A binder for this site on a bacterial antitoxin SocA-like Panacea domain-containing protein faced a mixed chemical problem. Aromatic and aliphatic side chains, mostly on helices, lay beside acidic residues and an arginine near the C-terminus. Covering nonpolar surface is generally favorable, but burying a charge or backbone group without a partner is costly.

Target sequence: MLTAKQVAEYFLTKADPEVGDEISNLKLQKLCYYAQGFSLALYDRPLFSGEIQAWMHGPVIPEIYHCYKENGSKGISAPEGLDFSSYDEDTRELLDEVFDVYGQFSAWKLRNMTHEEAPWIDAWDPDRGASVITHASLGKFFKGRLNG

Starting nanobody: QVQLVETGGGLVQPGGSLRLSCTASGFLFIFKDMRWVRQAPGKGLEWLSGIDPIDDSTTYADSVKGRFTISRDNAKNTLYLQMNSLQPDDTAVYFCAAARMLIDVPLSDLDVVEYWGQGTQVTVSS

The two are predicted to dock like this:
């Protein structure tokens, strides 16, 4: 099981800034959210430790959000010198596939997609904000995708 | 060791039906844009149908629209093609293909196919 930051760092290194493909904090949150959901569906276990919460603009992993909040809405630079050879093969395959499919969408498109999905809808409380999106909720929704 | 294995081909009379299956292994099936492609004798590859990995929306070439139906079962890693009202010019080798899902790229673009099956022969003759 990875840390939330390890998952975020993997996605940041997949982006190619030389073609203007930088990842914002908002987009990073959505990519990590989808990766966790599919891990629970495919492998019956979380990909990373750390809580996911329903915020106004979709699911957020607060641990990751705080790591990169200084970037505001700007793209986040990829960390240098990271070695992913210690990530197991299933984890790398999952992260690569999530990036390949969901990484094509803008942060705003991903945000809108999550607003139509049960994990965010069921947890979102406009009076409280920041309600927890549980592993059970994620697993139920994303397993439905496997059965559909 | 990626595999796509097509089954269900064979000899059928004009007007008949067949159902092709393609069982996938060695990759994460749910993330792929899955397609059916055929090659008639002496001709190039013809894209027939695709099914989107995000919402399972389907597309069809005009030559098969209304006669063929694509579907997928993600739990079984299996792609299907139901072929109805078959005619002699449907005679071909039928391939299952897995492609990266790319927005803004035509679904008929075969250059994005990552994995091909070995194909199954369908012969329509009276």
């Amino acid at each position: 099981m990875l840390t939330a930051k390890q998952v975020a760092e993997y996605f940041l290194t997949k982006a190619d800034p030389e073609v203007g493909d930088e990842i914002s904090n908002l987009k990073l949150q959505k990519l990590c959210y989808y990766a966790q959901g599919f891990s629970l569906a495919l492998y019956d276990r979380p990909l990373f430790s750390g809580e996911i919460q329903a915020w106004m603009h979709g699911p957020v992993i607060p641990e990751i959000y705080h790591c990169y909040k200084e970037n505001g809405s700007k793209g986040i630079s990829a960390p240098e010198g990271l070695d992913f050879s210690s990530y197991d093969e299933d984890t790398r395959e999952l992260l690569d596939e999530v990036f390949d499919v969901y990484g094509q969408f803008s942060a705003w498109k991903l945000r809108n997609m999550t607003h139509e999905e049960a994990p965010w809808i069921d947890a979102w409380d406009p009076d409280r904000g920041a309600s927890v999106i549980t592993h059970a909720s994620l697993g139920k929704f994303f397993k439905g995708r496997l059965n559909g | 060791q990626v595999q796509l294995v097509e089954t269900g081909g064979g000899l059928v009379q004009p007007g008949g039906s067949l159902r092709l299956s393609c069982t996938a292994s060695g990759f994460l099936f749910i993330f792929k844009d899955m397609r059916w492609v055929r090659q008639a004798p002496g001709k190039g590859l013809e894209w027939l149908s695709g099914i989107d990995p995000i919402d399972d929306s389907t597309t069809y070439a005009d030559s098969v629209k209304g006669r063929f139906t694509i579907s997928r079962d993600n739990a079984k890693n299996t792609l299907y093609l139901q072929m109805n009202s078959l005619q002699p010019d449907d005679t071909a080798v039928y391939f299952c293909a897995a492609a990266r899902m790319l927005i803004d790229v035509p679904l008929s673009d075969l250059d994005v196919v990552e994995y091909w099956g070995q194909g199954t022969q369908v012969t329509v003759s009276s």

Binding was never measured; all structures and outcomes here were computed predictions. Residues are numbered sequentially along each chain, without an antibody numbering scheme.

At the start, CDR1 residue F31 lay against target F38, L94, E97, V98 and V101, flanked by binder L28 and I30. In CDR2, I54 covered target V101 and F105. Binder K32 and R100 formed salt bridges with target E97 and D100, respectively. The CDR3 backbone hydrogen-bonded to target Q104, while CDR2 and the framework held target R145 and L146. Each trial modified the parent, meaning the best design up to that point.

## Trial 1: Positions 31 and 100

F31→V + R100→I made predicted binding much weaker. The variant could not be placed reliably, so its contacts were unknown. Valine probably filled less of the hydrophobic patch, and isoleucine could not form a salt bridge with target D100, but the two effects could not be separated.

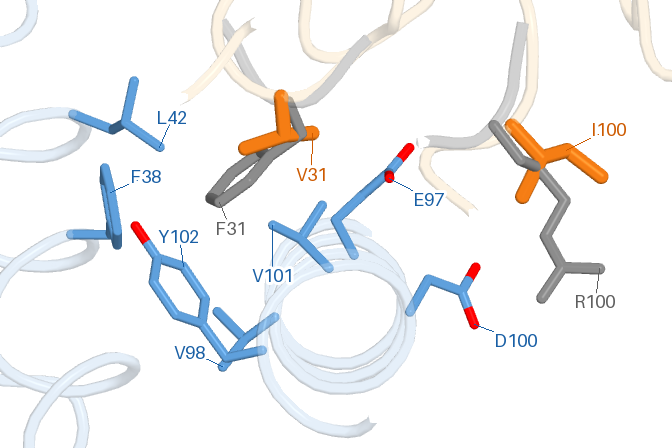
F31→V + R100→I laid onto the parent's pose near target F38, D100 and V101, with old side chains gray, new ones orange and target residues blue. Throughout, dashed lines are the polar contacts of just the one model drawn; only those that persist from model to model count as bonds in the text.

## Trial 2: Positions 54 and 100

Carrying I54→L + R100→K, the binder formed a stronger modelled interaction than the parent. Leucine kept the contacts with target V101, F105 and R145 and also reached Y102, while lysine preserved the salt bridge to target D100. The broader packing may have helped, although neither change was tested alone. Both were carried forward.

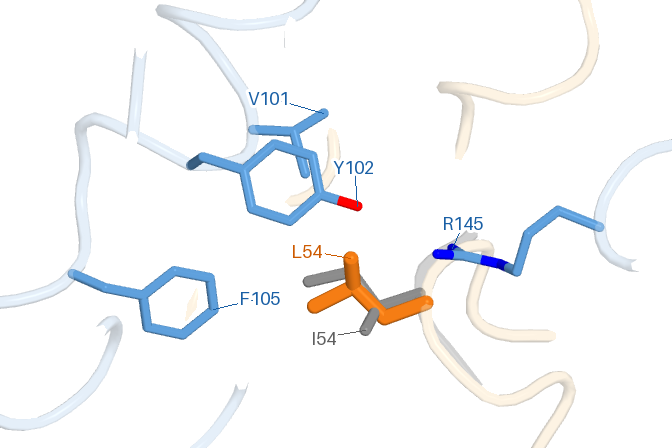
I54→L beside target V101, Y102, F105 and R145.

## Trial 3: Positions 32 and 54

For K32→R + L54→Y, the prediction was greatly weakened binding. No dependable pose emerged. Arginine retained the charge that had paired with target E97, so a plausible explanation was that tyrosine crowded target V101, Y102 and F105.

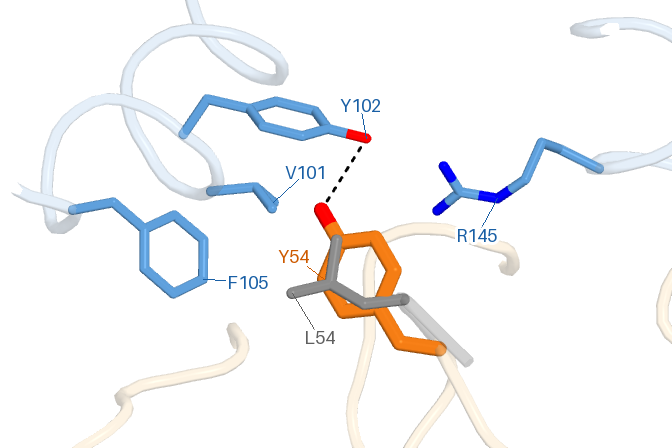
L54→Y beside target V101, Y102, F105 and R145.

## Trial 4: Positions 28 and 103

The L28→H + I103→Y variant was predicted to bind far less strongly. In the parent, L28 rested against target E93 and E97, and I103 against target Q104 and F105. More polar rings may have fitted these places poorly, but the variant's placement was too uncertain to tell.

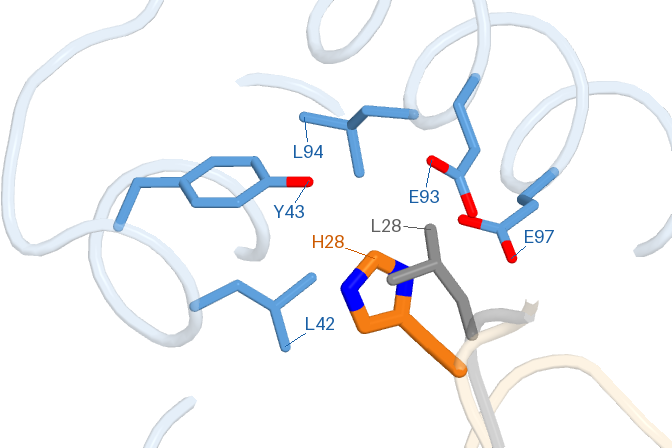
L28→H near target Y43, E93 and E97.

## Trial 5: Positions 28 and 102

With L28→I + L102→F, recognition of the target was expected to deteriorate sharply. Binder I28 added a contact with target L42, and residue 102 still only grazed target Q104. However, binder F31 lost target L94, and CDR2 lost its backbone hydrogen bonds to target R145. Even swaps between hydrophobic residues apparently shifted neighboring loops.

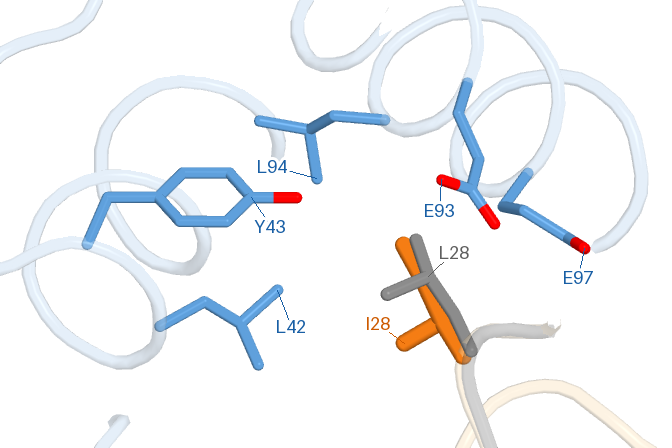
L28→I near target L42, E93 and E97.

## Trial 6: Positions 31 and 56

F31→L + D56→G made computed binding weaker. Leucine kept most of the ring's contacts but missed target L94, and glycine gave up a marginal contact with target G148. Binder L54 also lost its backbone hydrogen bond to target R145. Either thinner packing or a looser CDR2 could have contributed.

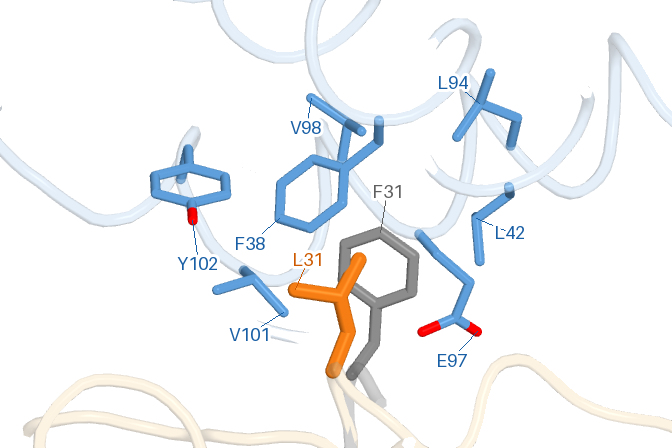
F31→L among target F38, L94, V98 and V101.

## Trial 7: Positions 31, 53 and 54

Carrying F31→L + P53→L + L54→N, the binder formed a far weaker predicted interaction than the parent. Its L31 missed target L94 and V98, and its L53 traded a hydrogen bond to target R145 for contact with V101. Polar asparagine only skimmed the surface that leucine had covered, suggesting a poor match to this nonpolar patch.

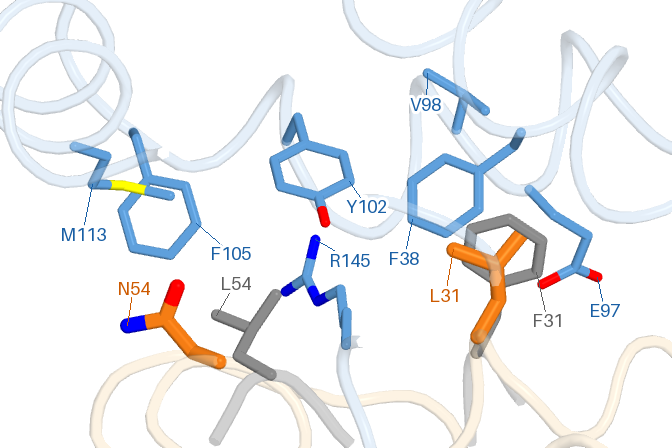
F31→L + L54→N near target F38, V98, F105 and R145.

## Trial 8: Positions 27, 31 and 56

For F27→V + F31→S + D56→G, the computed result was greatly weakened binding, with no reliable pose. Binder F27 and D56 had been peripheral, so the likeliest cause was placing a small, polar serine where F31 had covered hydrophobic surface.

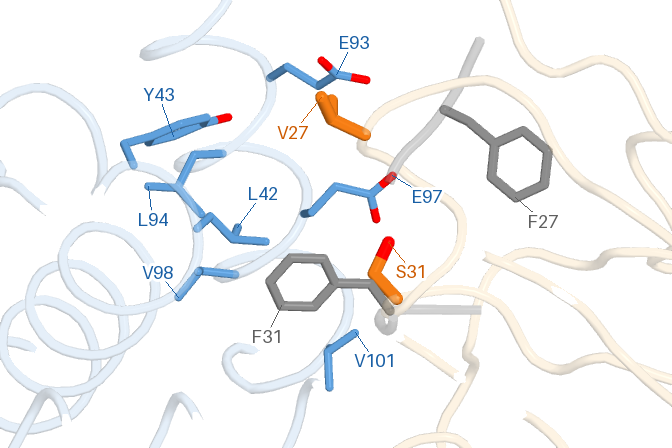
F27→V + F31→S laid onto the parent's pose near target E93, L94, V98 and V101.

## Trial 9: Positions 28 and 100

The L28→N + K100→R variant was predicted to bind much less strongly, and its contacts could not be established. Arginine at 100 had been accommodated in the starting design, so suspicion fell mainly on asparagine, which may have been unable to replace leucine's packing along target E93 and E97.

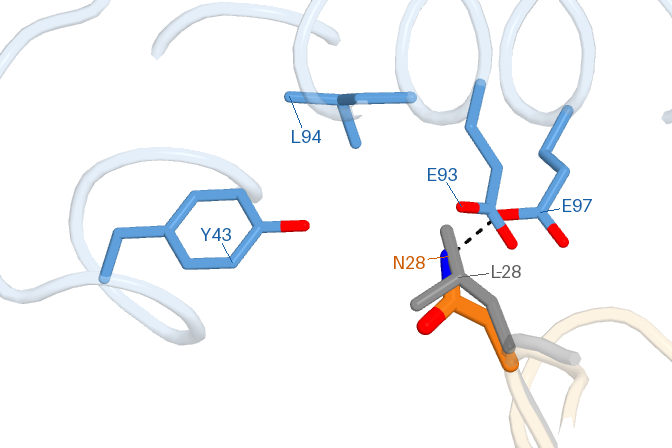
L28→N near target E93, L94 and E97.

## Trial 10: Positions 31 and 54

With F31→L + L54→F, modelled recognition deteriorated severely, leaving no trustworthy pose. Earlier variants with leucine at 31 had still settled on the target, which suggested that the ring at 54 was too bulky beside target V101 and Y102.

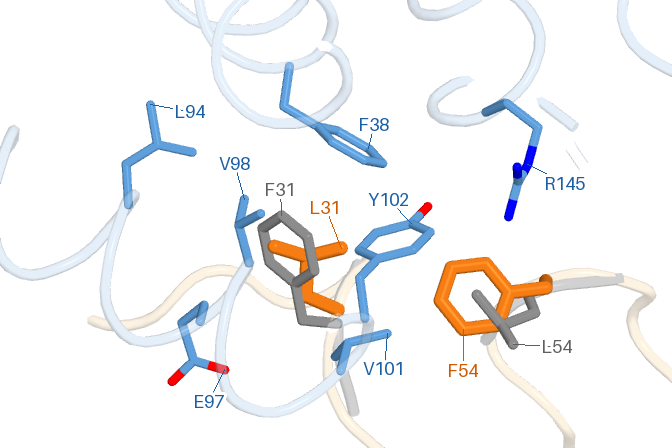
F31→L + L54→F near target F38, V101, Y102 and R145.

## Trial 11: Positions 54, 102 and 104

L54→V + L102→I + D104→G made predicted binding stronger. Valine kept target F105 and the hydrogen bond to R145 but gave up V101 and Y102. Binder residue 102 still brushed target Q104, and binder residue 104 had no lasting contact before or after. The contacts did not explain the gain, though removing a negative charge may have suited the acidic site. All three changes entered the parent.

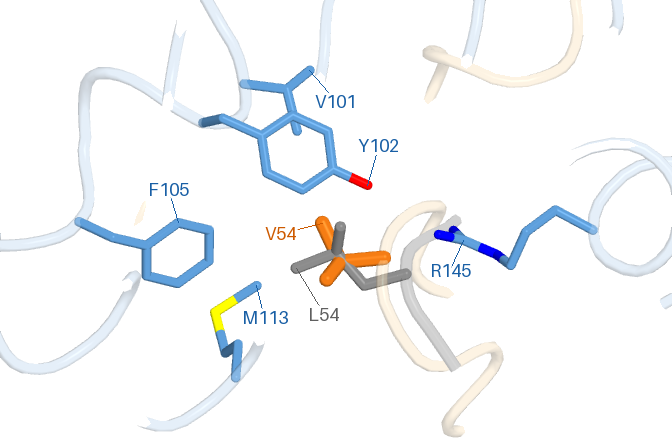
L54→V beside target V101, Y102, F105 and R145.

## Trial 12: Positions 31 and 54

Carrying F31→L + V54→Y, the binder formed a much weaker computed interaction than the new parent. As in the other trials with an aromatic residue at 54, its placement was uncertain. This fitted the idea of limited room there, although losing binder F31 may also have mattered.

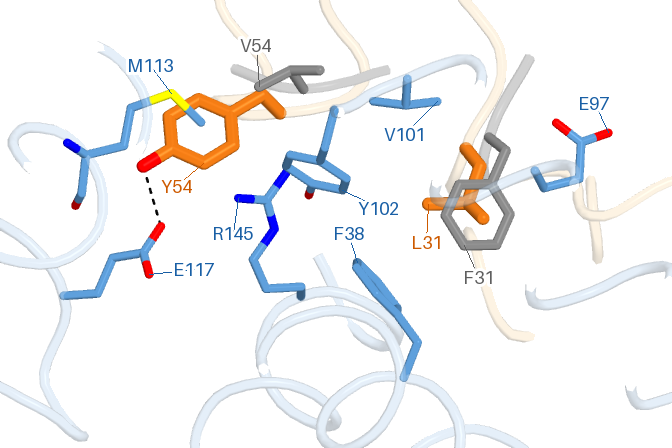
F31→L + V54→Y near target F38, Y102, M113 and R145.

## Trial 13: Positions 101 and 102

For M101→A + I102→G, the prediction was sharply weakened binding. Alanine touched target V101 but lacked methionine's backbone hydrogen bond to Q104, and binder I103 lost its hold on target Q104 and F105. Smaller residues, especially flexible glycine, may have let CDR3 slip out of shape.

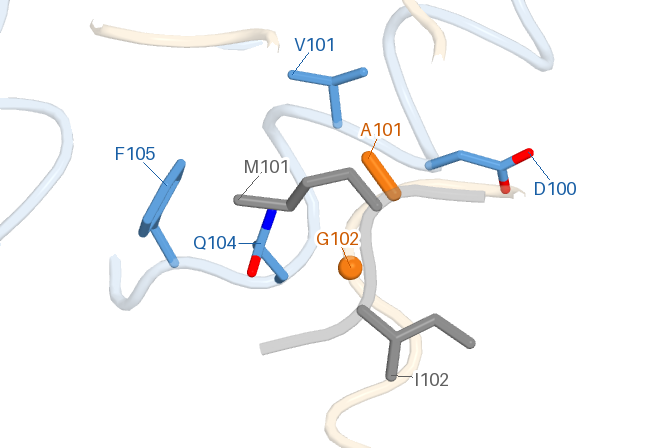
M101→A + I102→G near target D100, V101, Q104 and F105.

## Trial 14: Positions 54, 56 and 103

The V54→L + D56→L + I103→P variant was expected to bind far less strongly. Binder L54 regained target V101 and Y102 but lost the hydrogen bond to R145, while binder L56 met target G148. Proline, which has no backbone NH, lost the hydrogen bond to target Q104 and the contact with F105. The added packing apparently could not repay these losses.

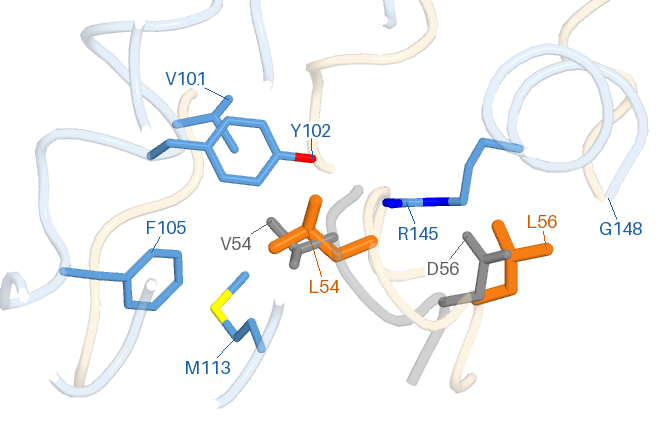
V54→L + D56→L near target Y102, F105, R145 and G148.

## Trial 15: Positions 31, 53 and 101

With F31→M + P53→M + M101→Y, predicted recognition continued about unaltered. Binder M31 missed target L94, and binder residues 53, 74 and 75 lost hydrogen bonds to target R145 and L146. In exchange, binder M53 met target V101, the tyrosine covered target V101 and F105, and binder D56 formed a salt bridge with target R145. Gains seemed to offset losses, and the parent was retained.

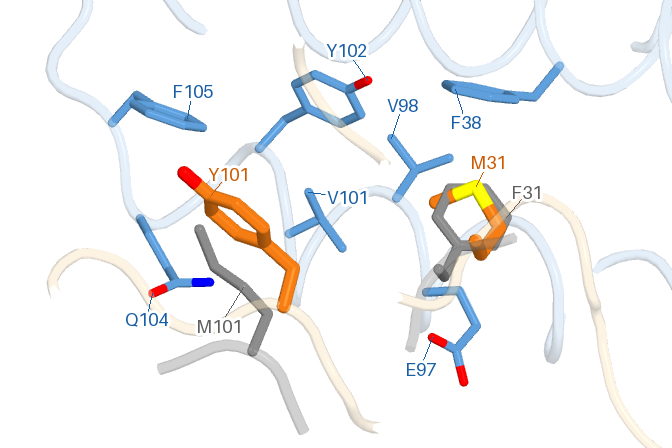
F31→M + M101→Y near target F38, V101, Q104 and F105.

## Trial 16: Positions 30 and 101

I30→V + M101→K made essentially no difference to computed binding. Valine lay against target F38 and L146, whereas the parent's isoleucine had met R145. Lysine kept the backbone hydrogen bond to target Q104 and added contact with V101. The variant was not carried forward.

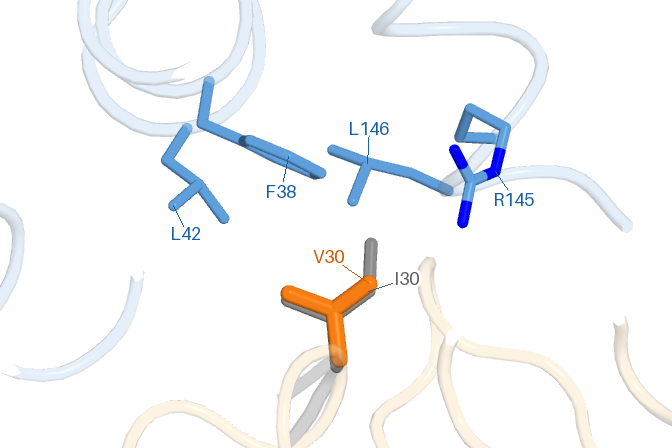
I30→V among target F38, L42, R145 and L146.

## Trial 17: Positions 101 and 107

Carrying M101→K + L107→G, the binder formed a stronger predicted interaction than the parent. Lysine again added target V101 while holding Q104, and binder residue 107 made no persistent contact in either form. Since the same lysine brought no net gain in trial 16, either glycine helped indirectly or I30→V had masked a benefit. Both changes were kept.

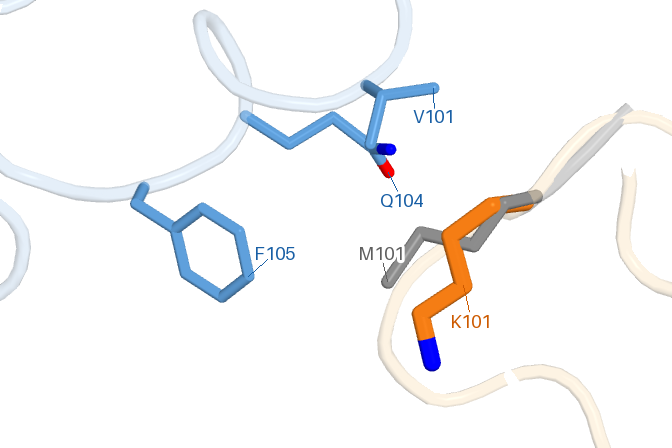
M101→K beside target V101, Q104 and F105.

## Trial 18: Positions 28 and 101

For L28→K + K101→H, the modelled outcome was greatly weakened binding. Histidine preserved the contacts at binder position 101. Binder K28 replaced leucine's packing with a salt bridge to target E93 and a hydrogen bond to Y43. Such polar contacts compete with water and may have been worth less than the packing, though a cost from histidine could not be excluded.

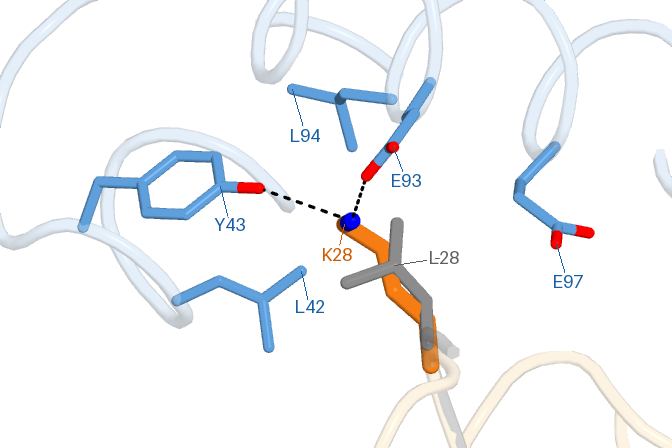
L28→K near target Y43, E93 and E97.

## The resulting design

The best design came from trial 17 and was predicted to bind far more strongly than the start. It carried I54→V + R100→K + M101→K + L102→I + D104→G + L107→G.

Final sequence: QVQLVETGGGLVQPGGSLRLSCTASGFLFIFKDMRWVRQAPGKGLEWLSGIDPVDDSTTYADSVKGRFTISRDNAKNTLYLQMNSLQPDDTAVYFCAAAKKIIGVPGSDLDVVEYWGQGTQVTVSS

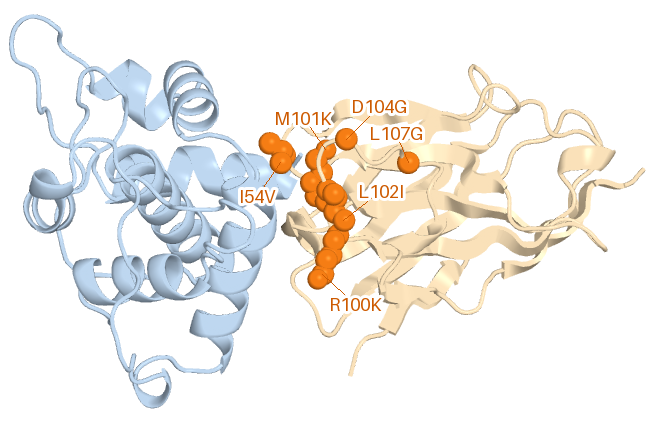
The final complex, with the target pale blue, the binder pale orange and side chains that differ from the start as orange spheres.

The predictions favored a hydrophobic CDR1, with F31 over target F38, L94, V98 and V101, L28 along target E93 and E97, and I30 against target F38, R145 and L146. Beside them, binder K32 supplied a positive partner for target E97. Binder position 54 suited a modest aliphatic side chain, such as valine or leucine, against target F105.

Favored designs also kept hydrogen bonds from binder residues 53, 54, 74 and 75 to target R145 and L146, and from the backbone of binder residues 101 and 103 to target Q104. In CDR3, this went with a long side chain such as lysine at 101 and isoleucine at 103.

Because changes always came in groups, the warnings remained inferences. The predictions argued against small residues at binder position 31, polar or charged ones at 28, aromatic rings or asparagine at 54, and glycine at 102 or proline at 103, where CDR3 presented its backbone to the target.